A tyrosine stood at the centre of the binding site, next to a proline in a short loop between two helices. The target was a transposase InsH N-terminal domain-containing protein from Cytophagales, possibly represented by a single domain, and the binder was an antibody Fv. All structures and outcomes were computed, so each verdict came from a model and not an experiment.

Target: MDPVVFFKLVLVGYLENITNDRRLLEHCAMRLDLLYFLGYELDEALPWHSTVSRTRQLYPATVFEQLFDRVFGLCVQQGLVAGL

Starting design: VH: DVQLQESGPSLVKPSQTLSLTCSVTGDSISNNYWSWIRKFPGNRLEYMGYVFILGVINYNPSLKSRISITRDTSKNQYYLDLNSVTTEDTATYYCANLERGYWGQGTLVTVSA VL: DIVLTQSPATLSVTPGNSVSLSCRASQSISSYLHWYQQKSHESPRLLIKAASTRASGIPSRFSGSGSGTDFTLSINSVETEDFGMYFCQQSYALPLTFGGGTKLEIK

HC and LC mark the binder's heavy and light chains, each numbered sequentially. Residues without a prefix belong to the target.

## Candidate 1

With LC T53W + LC L94I introduced, binding was predicted to improve. In CDR-L2, LC W53 lay against R54 as the threonine had, probably offering the arginine a broader face. In CDR-L3, LC I94 kept the leucine's contact with P60. Neither mutation could be credited alone, and the pair became the current lead.

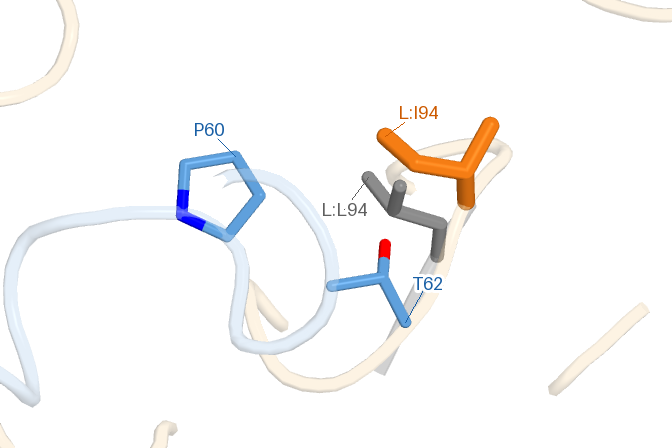
LC L94I near P60 and T62, with the old side chain gray, the new one orange and target residues blue. Only one of the repeated predictions is pictured each time, with dashes for its possible hydrogen bonds; a bond that most other predictions lack is treated as absent in the text.

## Candidate 2

After HC N58L + LC Y92I, the complex was predicted to form far less readily. HC N58 (CDR-H2) had only grazed Q66, and LC Y92 (CDR-L3) had only grazed A61. Both mutations removed polar groups from the rim, but such marginal contacts did not explain the loss. No reliable pose emerged, and both were discarded.

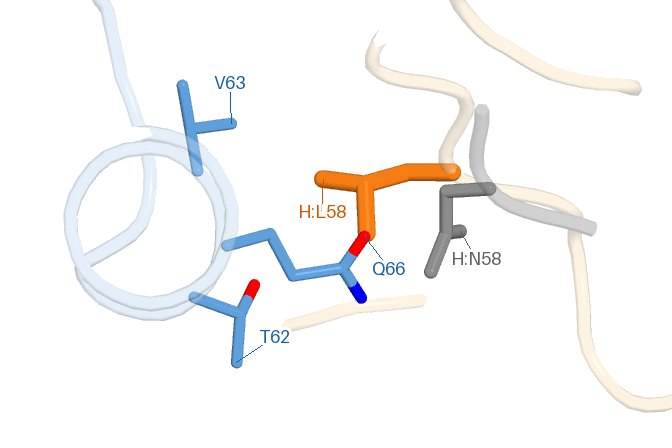
HC N58L near T62, V63 and Q66.

## Candidate 3

Once LC S31D + LC K49N was in the sequence, predicted affinity was lower. LC S31 (CDR-L1) had been just within reach of Q57, while framework residue LC K49 had rested on L58. The shorter asparagine may have left that leucine less covered, although the variant's placement was uncertain. The current lead was retained.

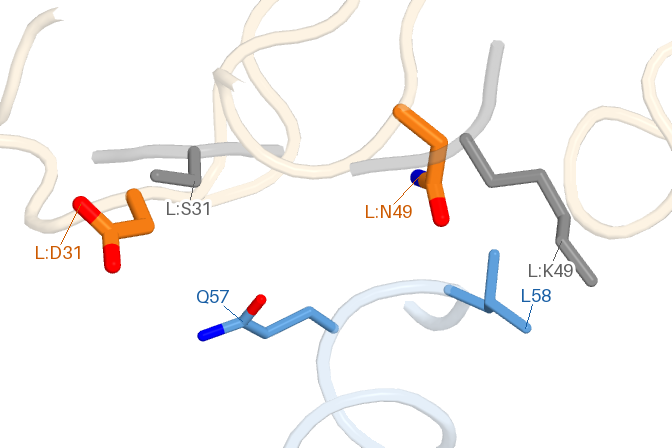
LC S31D + LC K49N near Q57 and L58.

## Candidate 4

The modelled interaction of the HC N32D + LC W53S variant lost much strength against the current lead. HC N32 (CDR-H1) had touched P3 and hydrogen-bonded to Y59, and LC W53 had covered R54. Serine offered far less surface than tryptophan, but without a dependable pose or separate tests, the cause remained open. The pair was dropped.

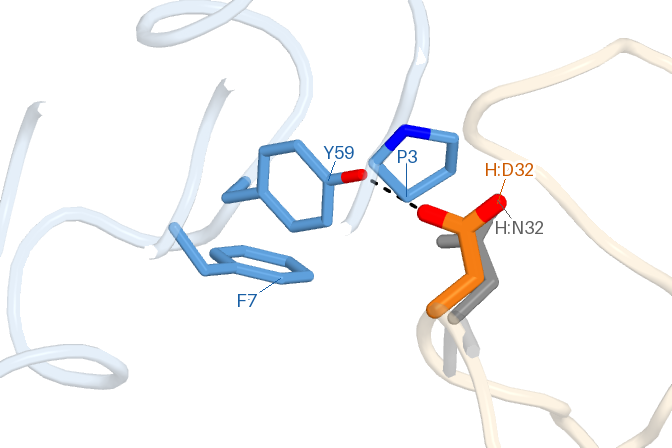
HC N32D near P3, F7 and Y59.

## Candidate 5

HC F52V + HC L54F greatly loosened the binder's predicted grip. In CDR-H2, HC F52 had sat on a hydrophobic patch of F7, V63 and L67, which valine was probably too short to span. HC L54 had contacted R70 and hydrogen-bonded to it through the backbone. The variant could not be placed reliably and was set aside.

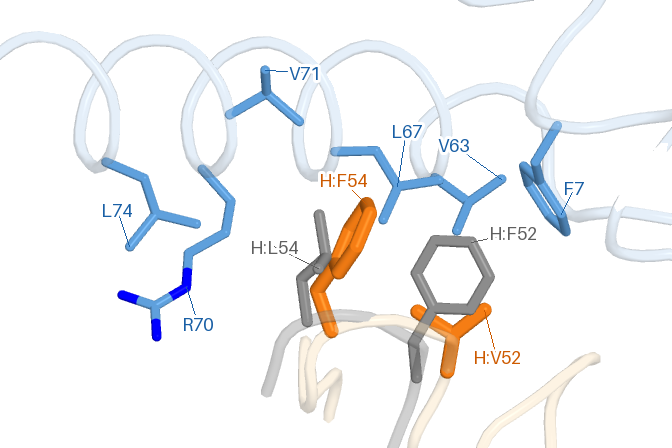
HC F52V + HC L54F near F7, V63, L67 and R70.

## Candidate 6

HC V56D + HC E99S was computed to be highly favorable for binding. In CDR-H2, HC D56 kept the valine's contacts with Q66 and R70 and added a salt bridge to R70. In CDR-H3, HC E99 had pressed against L58 and Y59, whereas the small, neutral serine hydrogen-bonded to Y59.

Both mutations plausibly matched their partners better, though their shares were not separated. HC I53 lost contact with L67, while HC Y33 reached V63 and HC Y50 reached Q66. This candidate became the current lead.

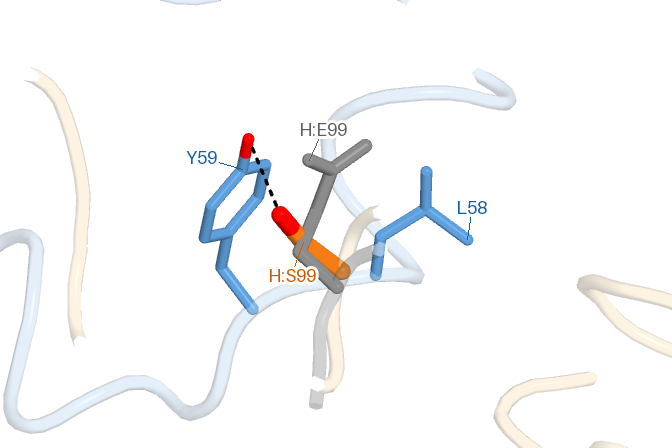
HC E99S near L58 and Y59.

## Candidate 7

With HC N32V introduced, binding was predicted to weaken. Valine touched P3 as asparagine had, but neighbouring HC Y33 lost its hydrogen bond to the L58 backbone, even as HC S99 gained contact with L58. A branched, nonpolar side chain may have unsettled CDR-H1. The mutation was not kept.

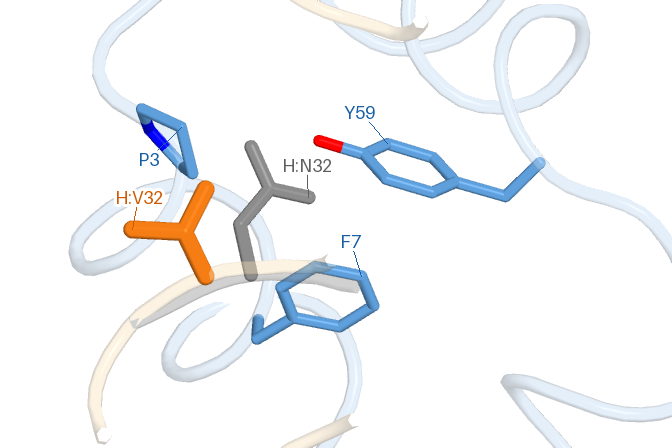
HC N32V near P3, F7 and Y59.

## Candidate 8

After LC Y32H, the complex was predicted to form about as readily. Histidine lay against Q57 just as tyrosine had, suggesting that a smaller ring sufficed at this CDR-L1 position. The current lead kept its tyrosine.

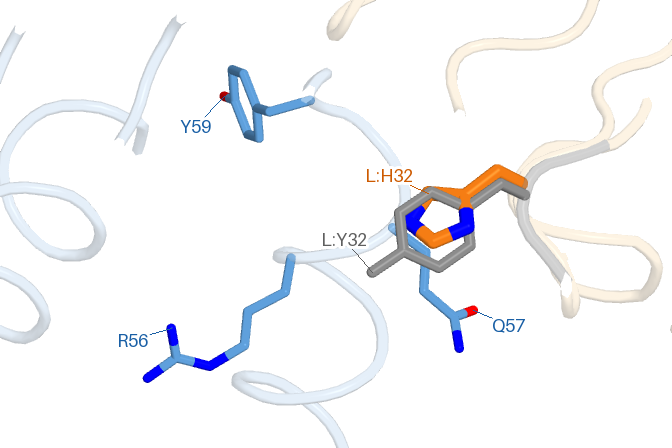
LC Y32H near R56, Q57 and Y59.

## Candidate 9

Once HC I53F was in the sequence, predicted affinity was essentially unchanged. This CDR-H2 residue traded contact with F7 for L67 and R70. HC Y50 also gained a hydrogen bond to the V63 backbone, and HC F52 reached Q66. The larger side chain seemed to rearrange the packing without net benefit, and it was not adopted.

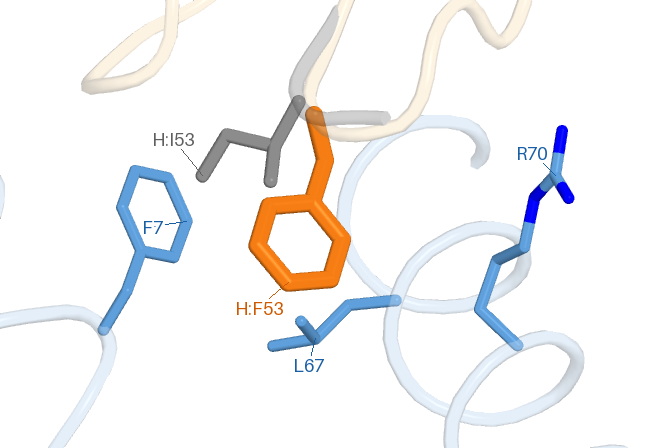
HC I53F near F7, L67 and R70.

## Candidate 10

The modelled interaction of the HC D56V + LC W53T variant was far weaker than that of the current lead. These reversions removed the charge paired with R70 and the large ring on R54, and no trustworthy pose remained. At least one of the two features probably mattered, and both stayed in the current lead.

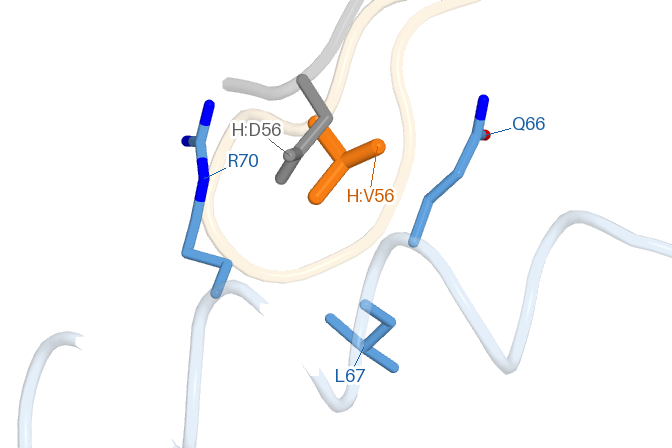
HC D56V near Q66, L67 and R70.

## Candidate 11

HC N58L + HC R100V sharply loosened the predicted grip on the target. HC N58 had skimmed T62 and Q66, and HC R100 (CDR-H3) had contacted P3. The variant had no reliable pose and was discarded. As in candidate 2, leucine may have suited this polar edge poorly, but it was again accompanied by another mutation.

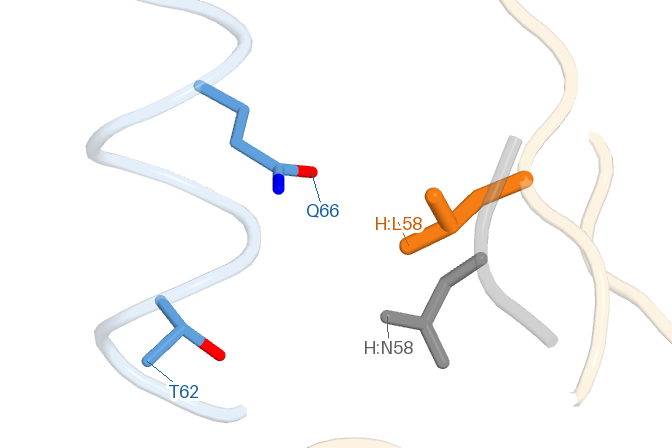
HC N58L near T62 and Q66.

## Candidate 12

HC F52V + LC I94R was computed to be highly unfavorable. It again removed the ring from F7, V63 and L67, and it put a long, charged side chain where LC I94 had fitted against P60 and T62. Either could have disrupted the nonpolar packing, although the pose was too uncertain to tell. Neither was kept.

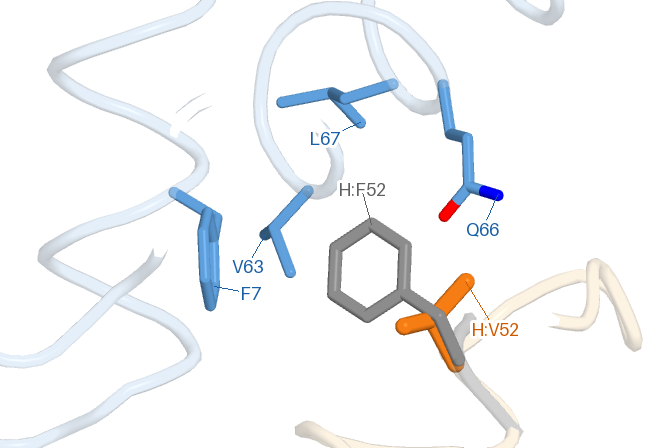
HC F52V near F7, V63, Q66 and L67, with the variant laid onto the earlier design's pose.

## Candidate 13

With HC Y33L + HC L54D introduced, binding was predicted to weaken greatly. HC Y33 (CDR-H1) had lain across Y59, P60 and V63 while hydrogen-bonding to the L58 backbone, a dual role that leucine was ill-equipped to fill. Aspartate at HC 54 might have complemented R70, but no dependable pose showed this. The current lead stood.

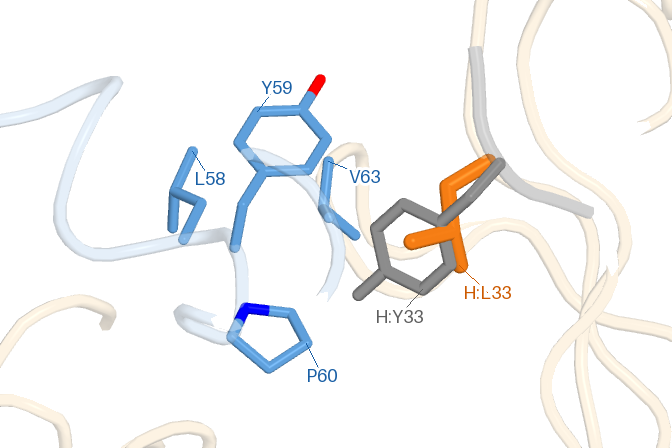
HC Y33L near L58, Y59, P60 and V63.

## Candidate 14

After HC N32D, the complex was predicted to form more readily. In the current lead, the asparagine had touched only P3. Aspartate kept that contact and regained packing and a hydrogen bond with Y59, probably because a carboxylate is a good acceptor for a tyrosine hydroxyl. HC L54 lost its backbone hydrogen bond to R70.

This candidate became the current lead. It also shifted suspicion for candidate 4 toward LC W53S, although the surrounding sequence differed.

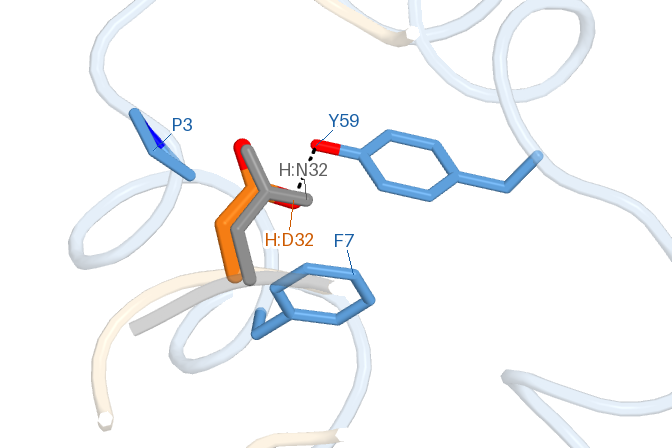
HC N32D near P3, F7 and Y59.

## Candidate 15

Once HC D32S + HC Y33R was in the sequence, predicted affinity was much lower. The mutations removed the carboxylate bonded to Y59 and the ring spanning Y59, P60 and V63. A short serine and a charged arginine were probably poor substitutes, though the variant could not be positioned with confidence. Both were dropped.

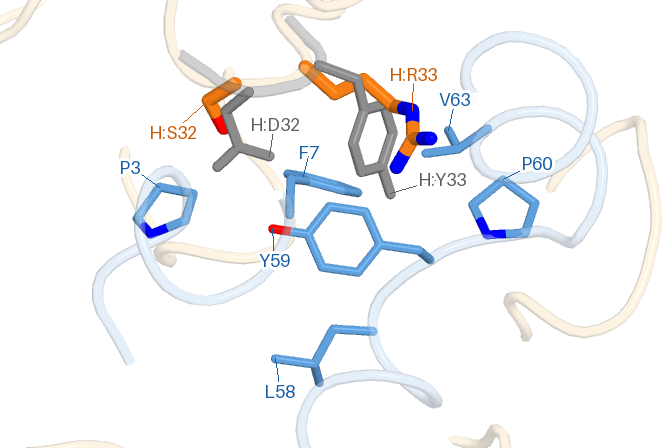
HC D32S + HC Y33R near P3, L58, Y59, P60 and V63, with the variant laid onto the earlier design's pose.

## Candidate 16

The modelled interaction of the LC Y32R variant roughly kept the strength of the current lead. Arginine preserved the Q57 contact and hydrogen-bonded to the backbone of R56 and Y59, while HC L54 recovered its backbone bond to R70. The cost of ordering and desolvating arginine may have offset these gains. The tyrosine was retained.

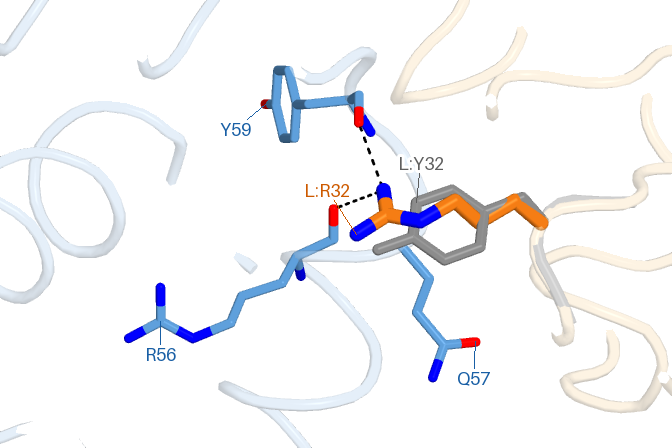
LC Y32R near R56, Q57 and Y59.

## Candidate 17

HC L54A left the predicted grip about as it was. Alanine still touched R70, and HC F52 gained contact with Q66, so the leucine's bulk appeared dispensable. The mutation was not carried forward.

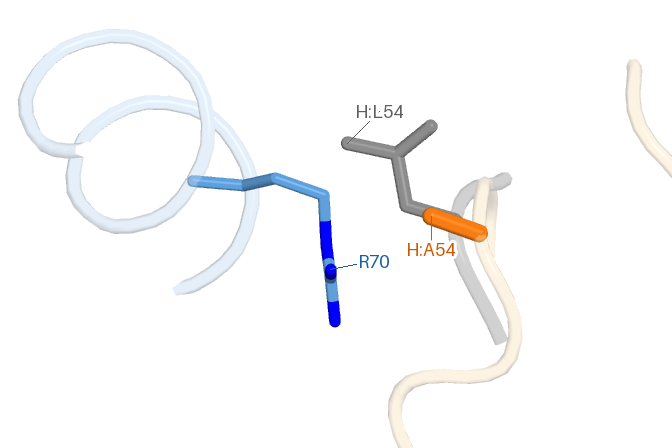
HC L54A near R70.

## What the target wanted

Candidate 14 was the best design overall, with a confidently modelled interface and far better predicted binding than the start. It carried HC N32D + HC V56D + HC E99S + LC T53W + LC L94I.

Final design: VH: DVQLQESGPSLVKPSQTLSLTCSVTGDSISNDYWSWIRKFPGNRLEYMGYVFILGDINYNPSLKSRISITRDTSKNQYYLDLNSVTTEDTATYYCANLSRGYWGQGTLVTVSA VL: DIVLTQSPATLSVTPGNSVSLSCRASQSISSYLHWYQQKSHESPRLLIKAASWRASGIPSRFSGSGSGTDFTLSINSVETEDFGMYFCQQSYAIPLTFGGGTKLEIK

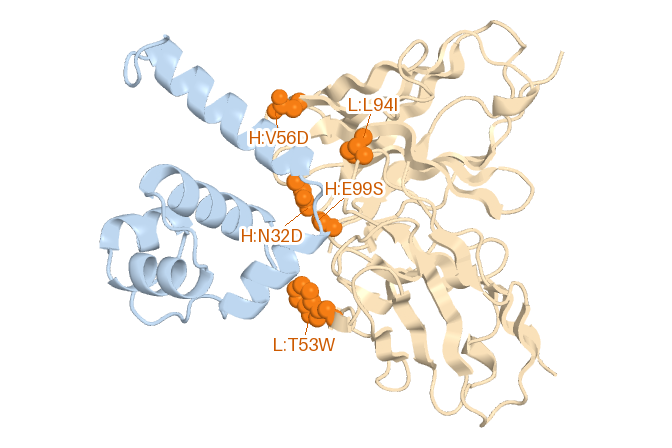
The final complex, with the target pale blue, the binder pale orange and side chains that differ from the start as orange spheres.

The predictions favored polar partners for Y59: aspartate at HC 32, the only gain shown by a lone mutation, and serine at HC 99. They also favored aromatic rings at HC 33, over Y59, P60 and V63, and at HC 52, over F7, V63 and L67. The target's arginines were best met by an acid at HC 56 for R70 and tryptophan at LC 53 for R54, while P60 was covered by aliphatic residues at LC 94 and LC 96. Apart from HC 32, these preferences rested on paired mutations or modelled contacts.

There was latitude at LC 32 (tyrosine, histidine or arginine), HC 53 (isoleucine or phenylalanine) and HC 54 (leucine or alanine). The predictions argued against valine at HC 32 and, less directly, against leucine at HC 58, replacing the rings at HC 33 or HC 52, and shrinking the tryptophan at LC 53.